Interviewer: What is the target?

Designer: It is holo-ACP synthase from Neisseriaceae, possibly just one domain of it, and the binder is an antibody Fv. Every structure and outcome here is a model prediction, so experiments might show different effects on binding.

Interviewer: The target sequence is: MIYGIGTDLVRIDRIAKMCKSYGGNAVAKKILSRVEALEWPSATNPVTFLAKRFAAKEAFAKAVHTGLRSPVTLRHIGIGHNALGRPEFILEKPLAQWIEEKNIGSIHLSLSDEDNHIIAFVVAEYAK

The starting design is: VH: QVQLQQSGPELEKPGASVKISCKASGYDFTYNMLNWVKQSHGKSLEWIGLIFPLRGLTSYNQKFRGKATLTVDKSSSTAYMDLLSLTSEDSAVYFCARGDDETEALGYWGSGTPVTVSS VL: DIELTQSPAIMSASPGEKVTMTCSASSSDITLHWYQQKSGTSPKRWIYDTGGLFSGVPGRFSGSGSGNSYSLTISSVEAEDDATYYCQQTYLGKYTFGSGTKVEIK

Modelled complex:
């Protein structure tokens, strides 16, 4: 049973402008979780890397009905990839505990990009 | 109540390998990154790397790639560091350390494992 | 490639003196922490995020700084402050320690 759905559409040049104004590492520090920071130095397209994760986290926050409010924060929502190379969420403990308390089960992520846009799509299921 | 219990002193020959352990208790081992730090006699601290037990993800200081390998056993809440191809430069005290829950500071430290590489 | 340079390497102070040590970073916009290490022991968490004191740290300690320049100040040193103090940065999953400042209390 679906707990919630969230989508977000992010312009890549919005992230590019932020990186130009503040520096790529400063923007990464604001957007990325600790797990994502491990991958960041090896990102081949840094702006797209950040844009995809930002879009995914905004969509996550919508899917769980809170927006980005503690414990649902950019730092607590991590994106990794499974063995098939598909994106998946890796949550910091405060958020993982909150998700369990809300009786939320699996949380699915799909990303697509075209030209200057990233779309993120998140589906949260009830637990069980 | 966080405790990091490290294995005892090691004495090894040049060219050998050693595996040292850090057994964690009093916190959720799976959700917390564990760091390893080297301190040579009379020298500063050097960060070796970290491991995130939830996914087995590692990050290494470039200086220690090929020298150190970090692993975990989640069932025993134990982290391991293998040091390969030992030389006298590897003689040091090695610490494991866990980050603080709300900061990125290394809030909890093991007592250290001395490693001595004889010539 | 972030480097942390601590100064001075060694300093002496008498009880009651104010001491200040510095930590200079090769890059800006870092998160900087401090540790105290007494001879023969593990480092102890001391100061987080530039100026936050961990529980149990005496109020005579303070931290300040931003960008490339940070400092730790002891307003009135006591004999128990005899230790080495290390700065440490965390930046995007990487950790770097400074060389340390040894404070000797006479």
């Amino acid at each position: 049973m679906i707990y919630g759905i969230g989508t977000d559409l992010v312009r890549i040049d919005r992230i590019a402008k932020m990186c130009k104004s503040y520096g790529g590492n400063a923007v990464a520090k604001k957007i990325l979780s600790r797990v994502e920071a491990l991958e960041w130095p090896s990102a081949t397209n840094p702006v797209t890397f950040l844009a995809k994760r930002f879009a995914a986290k905004e969509a996550f926050a919508k899917a769980v009905h809170t927006g980005l409010r503690s414990p649902v924060t950019l730092r607590h929502i991590g994106i990794g990839h499974n063995a098939l190379g598909r994106p998946e969420f890796i949550l910091e403990k405060p958020l993982a505990q909150w998700i369990e308390e809300k009786n939320i089960g699996s949380i699915h992520l799909s990303l697509s990009d075209e030209d200057n846009h990233i779309i993120a799509f998140v589906v949260a299921e009830y637990a069980k | 109540q966080v405790q990091l219990q490290q294995s005892g002193p090691e004495l090894e020959k040049p060219g050998a390998s050693v595996k040292i352990s850090c057994k964690a208790s009093g916190y959720d081992f799976t959700y917390n990154m564990l760091n390893w730090v080297k301190q040579s006699h009379g020298k500063s601290l050097e960060w070796i790397g970290l491991i995130f037990p939830l996914r087995g993800l590692t990050s290494y200081n470039q200086k220690f790639r090929g020298k150190a390998t970090l692993t975990v056993d989640k069932s025993s809440s134990t982290a391991y560091m293998d040091l390969l191809s030992l030389t006298s430069e590897d003689s040091a005290v090695y610490f494991c350390a866990r980050g603080d829950d709300e900061t990125e500071a290394l809030g909890y430290w093991g007592s250290g494992t001395p490693v001595t590489v004889s010539s | 490639d972030i480097e942390l340079t601590q100064s001075p390497a060694i300093m002496s102070a008498s009880p009651g003196e104010k001491v200040t040590m510095t930590c200079s970073a090769s890059s800006s916009d870092i998160t900087l922490h401090w540790y105290q290490q007494k001879s023969g022991t593990s480092p102890k968490r001391w100061i987080y995020d530039t100026g936050g004191l961990f529980s149990g740290v005496p109020g005579r300690f303070s931290g300040s700084g931003s960008g490339n320049s940070y400092s730790l100040t002891i307003s009135s040193v006591e004999a128990e402050d005899d230790a080495t103090y290390y700065c440490q940065q965390t930046y995007l999953g990487k950790y770097t320690f400074g060389s340390g400042t040894k404070v000797e209390i006479k």

Numbering runs sequentially along each chain, with no antibody scheme. Where is the site?

Designer: It spans the target's helical stretch from Asn25 to Trp40, the adjoining Pro41, and a strand and helix from Glu88 to Ala96. The light chain sits around Asn25, Lys29 and Trp40, while the heavy chain covers Val35, Leu38, Ile90 and Lys93.

Interviewer: The first trial is heavy R55H. Where does it land relative to the starting design?

Designer: Below it, in the prediction. Heavy Arg55, in CDR-H2, forms a salt bridge with target Glu88 and rests against Ile90. The shorter, mostly neutral histidine keeps only Ile90, and contacts with target Val35 and Pro41 disappear elsewhere. Which loss matters is unclear. Arginine stays.

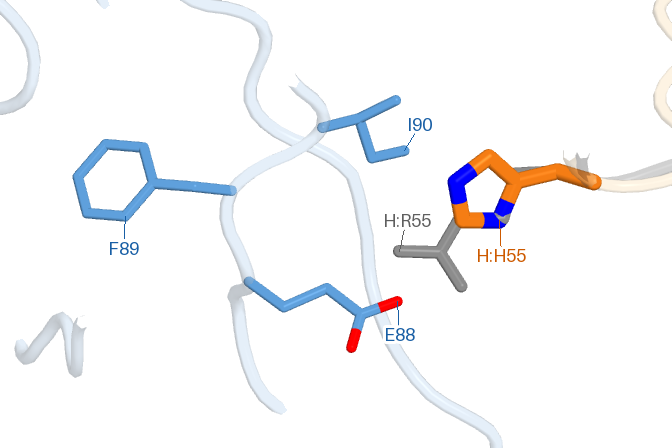
Heavy R55H near target Glu88, Phe89 and Ile90, with the old side chain gray, the new one orange and target residues blue. Dashes in these pictures mark polar contacts in a single prediction; the description keeps to bonds found in a majority of the models.

Interviewer: With heavy D100G, is binding tightened or loosened?

Designer: Tightened, by the look of the model. Heavy Asp100, in CDR-H3, has no lasting target contact, and glycine only grazes target Arg34. Heavy Glu104 loses its salt bridge to target Arg75, and light Tyr91 shifts its hydrogen bond to the backbone of target Asn25. These contacts don't explain the gain, though glycine may let the loop settle differently. This becomes the working design.

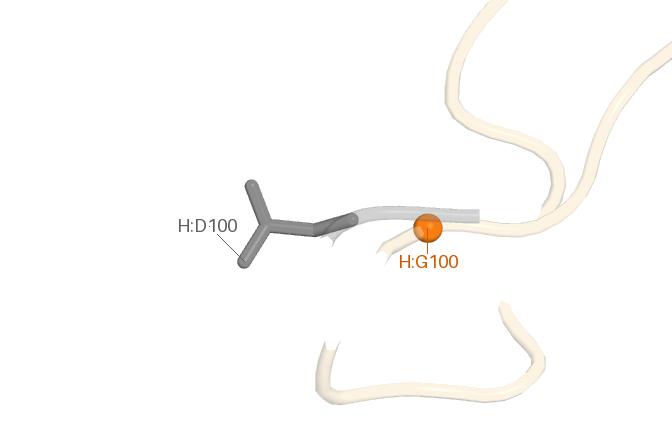
Heavy D100G, with no target residue near enough to draw.

Interviewer: Is heavy L50E harmful or helpful to the complex?

Designer: Very harmful, as predicted. Heavy Leu50, in CDR-H2, lies against target Leu38. Glutamate still touches it, but burying a charge beside a hydrocarbon side chain probably costs a great deal. The return of the salt bridge between heavy Glu104 and target Arg75 doesn't compensate, so leucine stays.

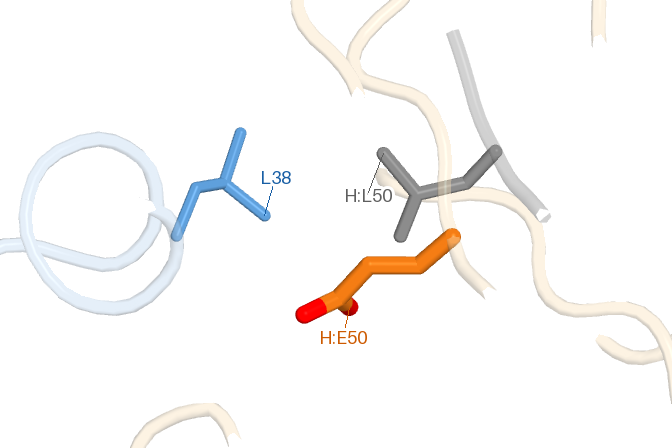
Heavy L50E beside target Leu38.

Interviewer: Where does heavy R55K land relative to the working design?

Designer: On par, by the prediction. Lysine is also long and positive, and it keeps both the salt bridge with target Glu88 and the packing against Ile90. The working design retains arginine.

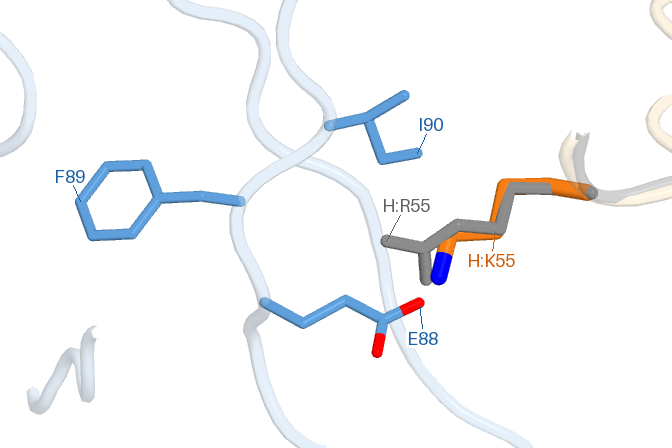
Heavy R55K near target Glu88, Phe89 and Ile90.

Interviewer: Does light L92F tighten or loosen binding?

Designer: The model suggests it tightens it. Light Leu92, in CDR-L3, touches target Asn25, Ala28, Lys29 and Trp40. Phenylalanine keeps those and adds Ala37 and Pro41, so its broad ring seems to fill this largely nonpolar patch better. Nearby, light Asp29 gains a hydrogen bond to target Asn25, while light Thr31 loses one to target Lys29. The mutation is carried forward.

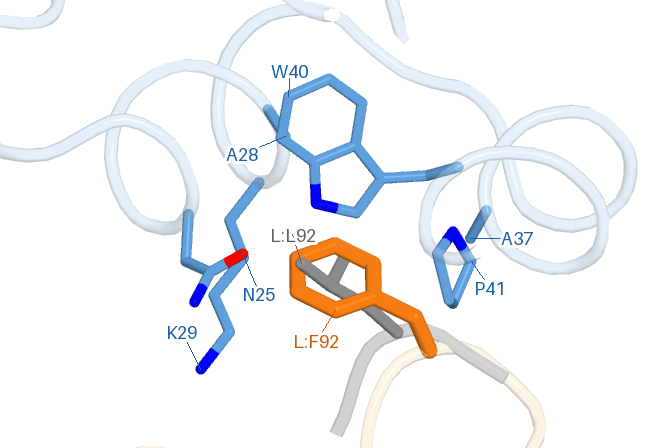
Light L92F among target Asn25, Ala28, Lys29, Ala37, Trp40 and Pro41.

Interviewer: Is light F92V harmful or helpful?

Designer: It is predicted to be harmful. Valine keeps the middle of the patch but no longer reaches target Asn25 or Pro41, and light Asp29 loses its hydrogen bond to Asn25. Being nonpolar is apparently not enough without the size. Phenylalanine stays.

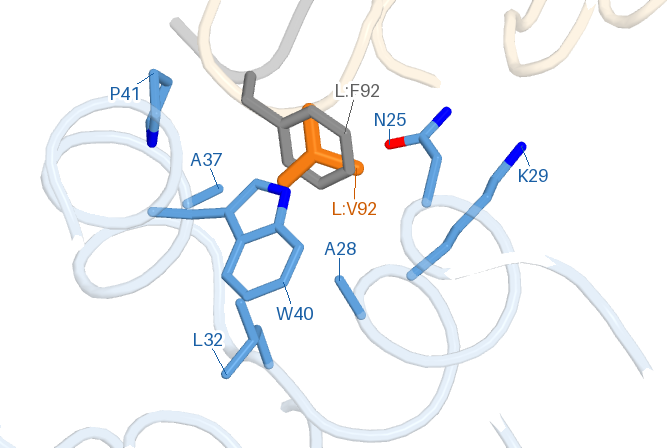
Light F92V among target Asn25, Ala28, Lys29, Leu32, Ala37, Trp40 and Pro41.

Interviewer: Where does heavy R55Y land?

Designer: Far below the working design, in the model. Tyrosine gives up the salt bridge to target Glu88, keeps Ile90 and adds Val35. That hardly explains so large a drop, but since histidine also fares worse, an aromatic ring may sit awkwardly here. Arginine remains.

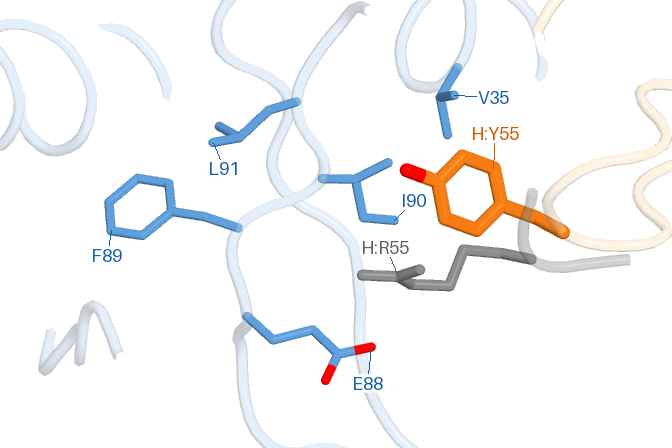
Heavy R55Y near target Val35 and Glu88 through Leu91.

Interviewer: With light D29L, is binding tighter or looser?

Designer: Seemingly neither, going by the prediction. Light Asp29, in CDR-L1, touches target Asn25 and hydrogen bonds to it. Leucine makes no steady contact, although neighboring light Ile30 now meets target Lys29. The hydrogen bond may be worth little, or the new packing may offset its loss. The mutation isn't kept.

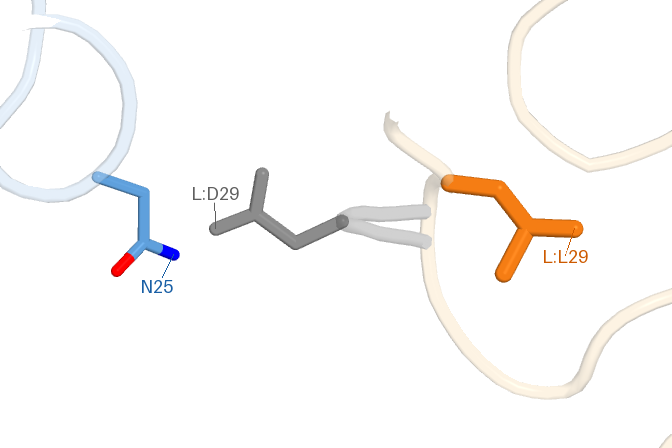
Light D29L near target Asn25.

Interviewer: The next trial combines heavy M33F and heavy F52Y. Harmful or helpful?

Designer: Helpful, the model says. Heavy Phe33, in CDR-H1, meets target Arg34 and Leu38 just as methionine does, and heavy Tyr52, in CDR-H2, keeps phenylalanine's contact with target Val35. With the partners unchanged, the reason is uncertain. A stiffer ring at 33 or the added hydroxyl at 52 could help, but neither can be credited alone. Both enter the working design.

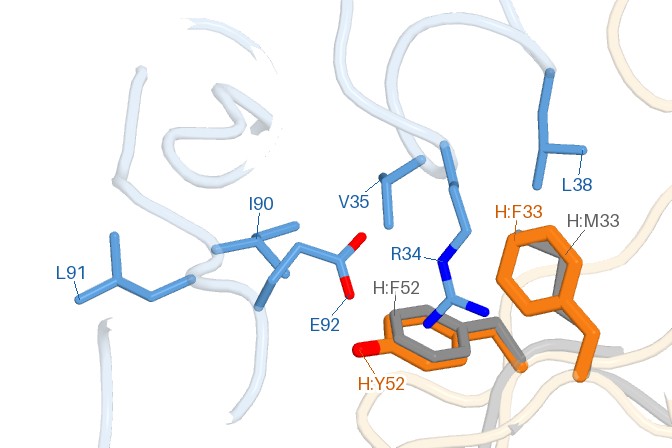
Heavy M33F and F52Y near target Arg34, Val35, Leu38, Ile90, Leu91 and Glu92.

Interviewer: Where does light F92L land in this background?

Designer: Below the working design, as computed. Going back to leucine loses target Ala28 and Pro41, and light Asp29 lets go of target Asn25. This agrees with the earlier comparison and again suggests that the ring covers the patch better. Phenylalanine is retained.

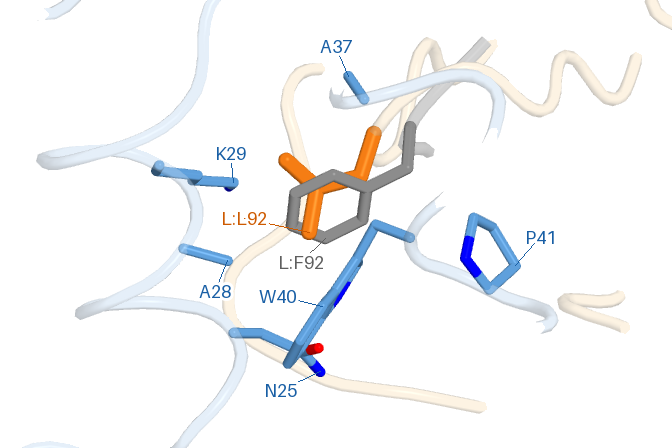
Light F92L among target Asn25, Ala28, Lys29, Ala37, Trp40 and Pro41.

Interviewer: Does heavy L54I tighten or loosen binding?

Designer: Neither, as far as the model shows. Heavy Leu54, in CDR-H2, only brushes target Ile90 and Leu91. Isoleucine has no lasting contact, while heavy Ser59 picks up target Leu38. So peripheral a side chain probably has little to lose. Leucine stays.

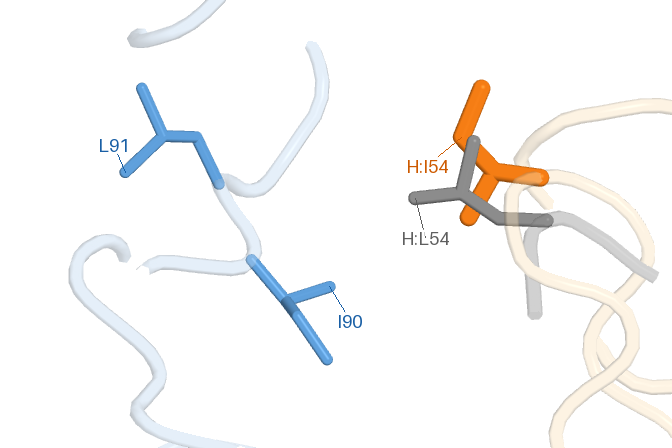
Heavy L54I near target Ile90 and Leu91.

Interviewer: Is light Y91F harmful or helpful?

Designer: Roughly neutral, by prediction. Removing the hydroxyl from this CDR-L3 residue ends its hydrogen bond to target Asn25, but the ring still leans on Asn25 and now touches Pro41. The hydroxyl looks dispensable, though the working design keeps it.

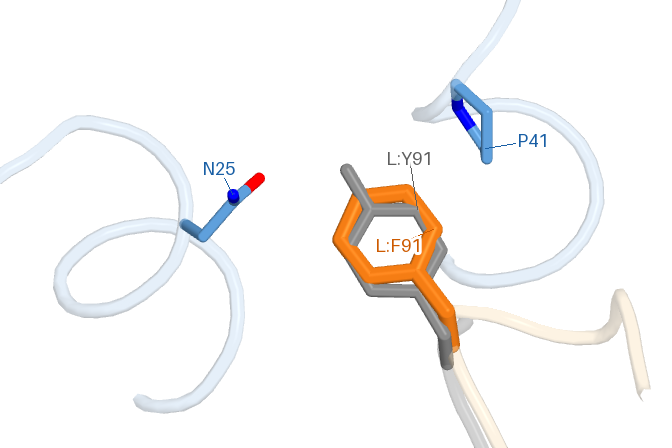
Light Y91F near target Asn25 and Pro41.

Interviewer: Where does heavy F33A land?

Designer: It is predicted to fall below the working design. Alanine is too short to reach target Arg34 or Leu38, and a new contact between heavy Leu57 and target Val35 doesn't make up for it. Bulk at 33 seems useful, though this doesn't show that phenylalanine beats methionine. The ring stays.

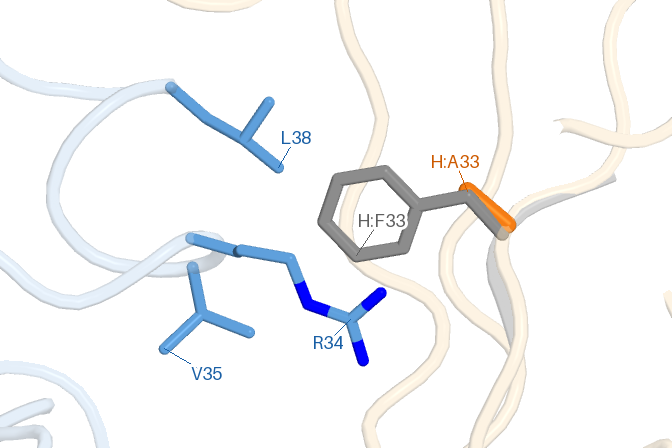
Heavy F33A near target Arg34, Val35 and Leu38.

Interviewer: With light F92E, is binding tightened or loosened?

Designer: Loosened, by the look of the prediction. Of the ring's target partners, glutamate keeps only Trp40. It forms no salt bridge with nearby target Lys29, although light Thr31 regains its hydrogen bond there. The patch appears to suit nonpolar surface better than charge, so phenylalanine remains.

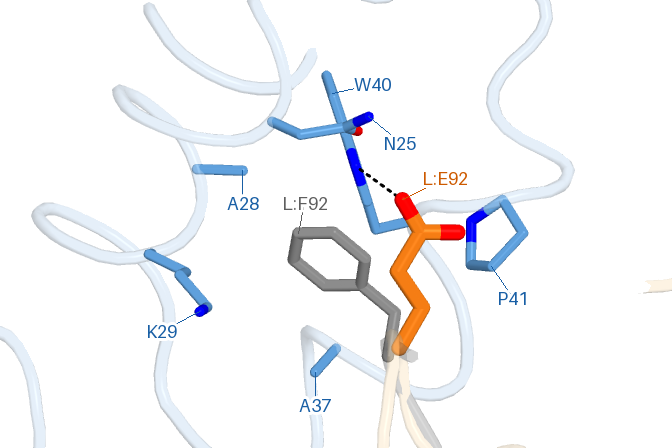
Light F92E among target Asn25, Ala28, Lys29, Ala37, Trp40 and Pro41.

Interviewer: Are heavy L57R and light F92L together harmful or helpful?

Designer: Harmful, in the model. Heavy Leu57, in CDR-H2, skims target Val35, Leu38 and Ile90, whereas arginine settles against Val35 and forms a salt bridge with target Glu39. Light Leu92 loses target Pro41. Since F92L is unfavorable alone, it could account for the decline, leaving the arginine's own effect unknown. Neither is kept.

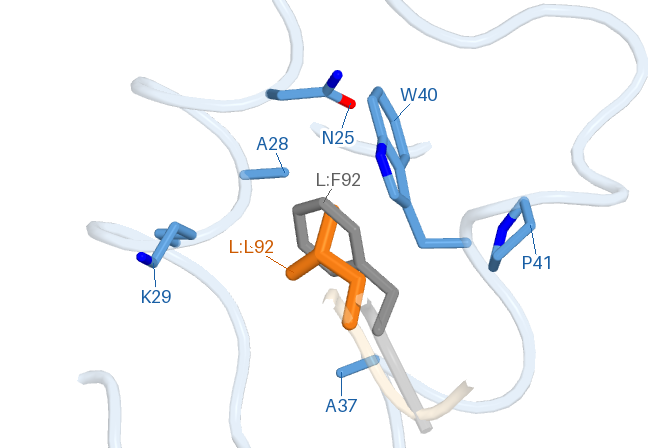
Light F92L, one of the paired mutations, among target Asn25, Ala28, Lys29, Ala37, Trp40 and Pro41.

Interviewer: Where does heavy R55P land?

Designer: On par with the working design, by the prediction. Here arginine pairs with target Glu88, hydrogen bonds to the Phe89 backbone and rests on Ile90. Proline keeps only Ile90, which heavy Leu54 now also packs against. Perhaps that packing or a stiffer loop compensates. Either way, the salt bridge looks dispensable, so its loss alone is unlikely to explain histidine and tyrosine. Arginine stays.

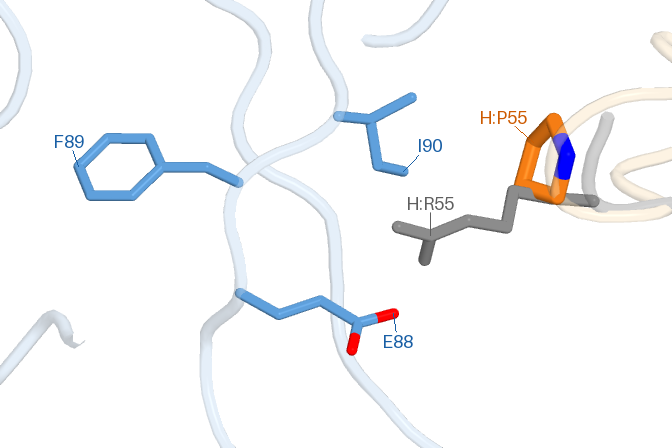
Heavy R55P near target Glu88, Phe89 and Ile90.

Interviewer: Which design is best overall?

Designer: The one with heavy M33F, F52Y and D100G and light L92F. It is predicted to be far better than the start, with a confidently modelled interface. Its sequence is: VH: QVQLQQSGPELEKPGASVKISCKASGYDFTYNFLNWVKQSHGKSLEWIGLIYPLRGLTSYNQKFRGKATLTVDKSSSTAYMDLLSLTSEDSAVYFCARGGDETEALGYWGSGTPVTVSS VL: DIELTQSPAIMSASPGEKVTMTCSASSSDITLHWYQQKSGTSPKRWIYDTGGLFSGVPGRFSGSGSGNSYSLTISSVEAEDDATYYCQQTYFGKYTFGSGTKVEIK

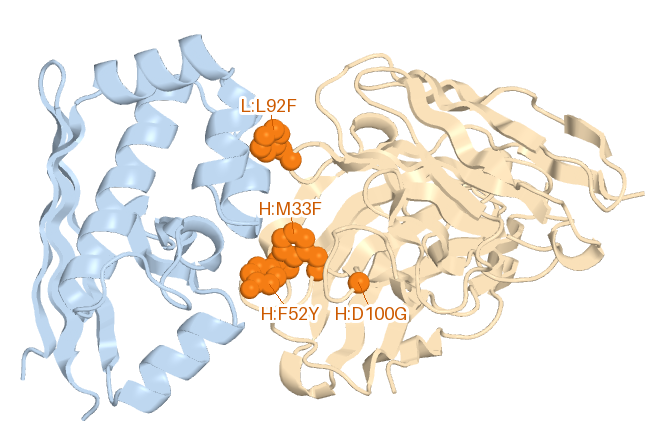
The final complex, with the target pale blue, the binder pale orange and side chains that differ from the start as orange spheres.

Interviewer: What does this target want from a binder?

Designer: The predictions favor well-fitted nonpolar contact. Light 92 does best with a large aromatic ring spanning target Ala28, Ala37, Trp40 and Pro41. Around target Arg34, Val35 and Leu38, they favor leucine at heavy 50 and bulk at heavy 33, with Phe33 and Tyr52 improving the design as a pair. Glycine is preferred to aspartate at heavy 100.

Heavy 55, against target Ile90, accepts arginine, lysine or proline, and light 29, light 91 and heavy 54 tolerate the changes tried. Heavy Asp28 and Tyr31 meet target Lys93, but their importance is untested. The predictions argue against glutamate at heavy 50 or light 92, smaller side chains at light 92, alanine at heavy 33, and histidine or tyrosine at heavy 55.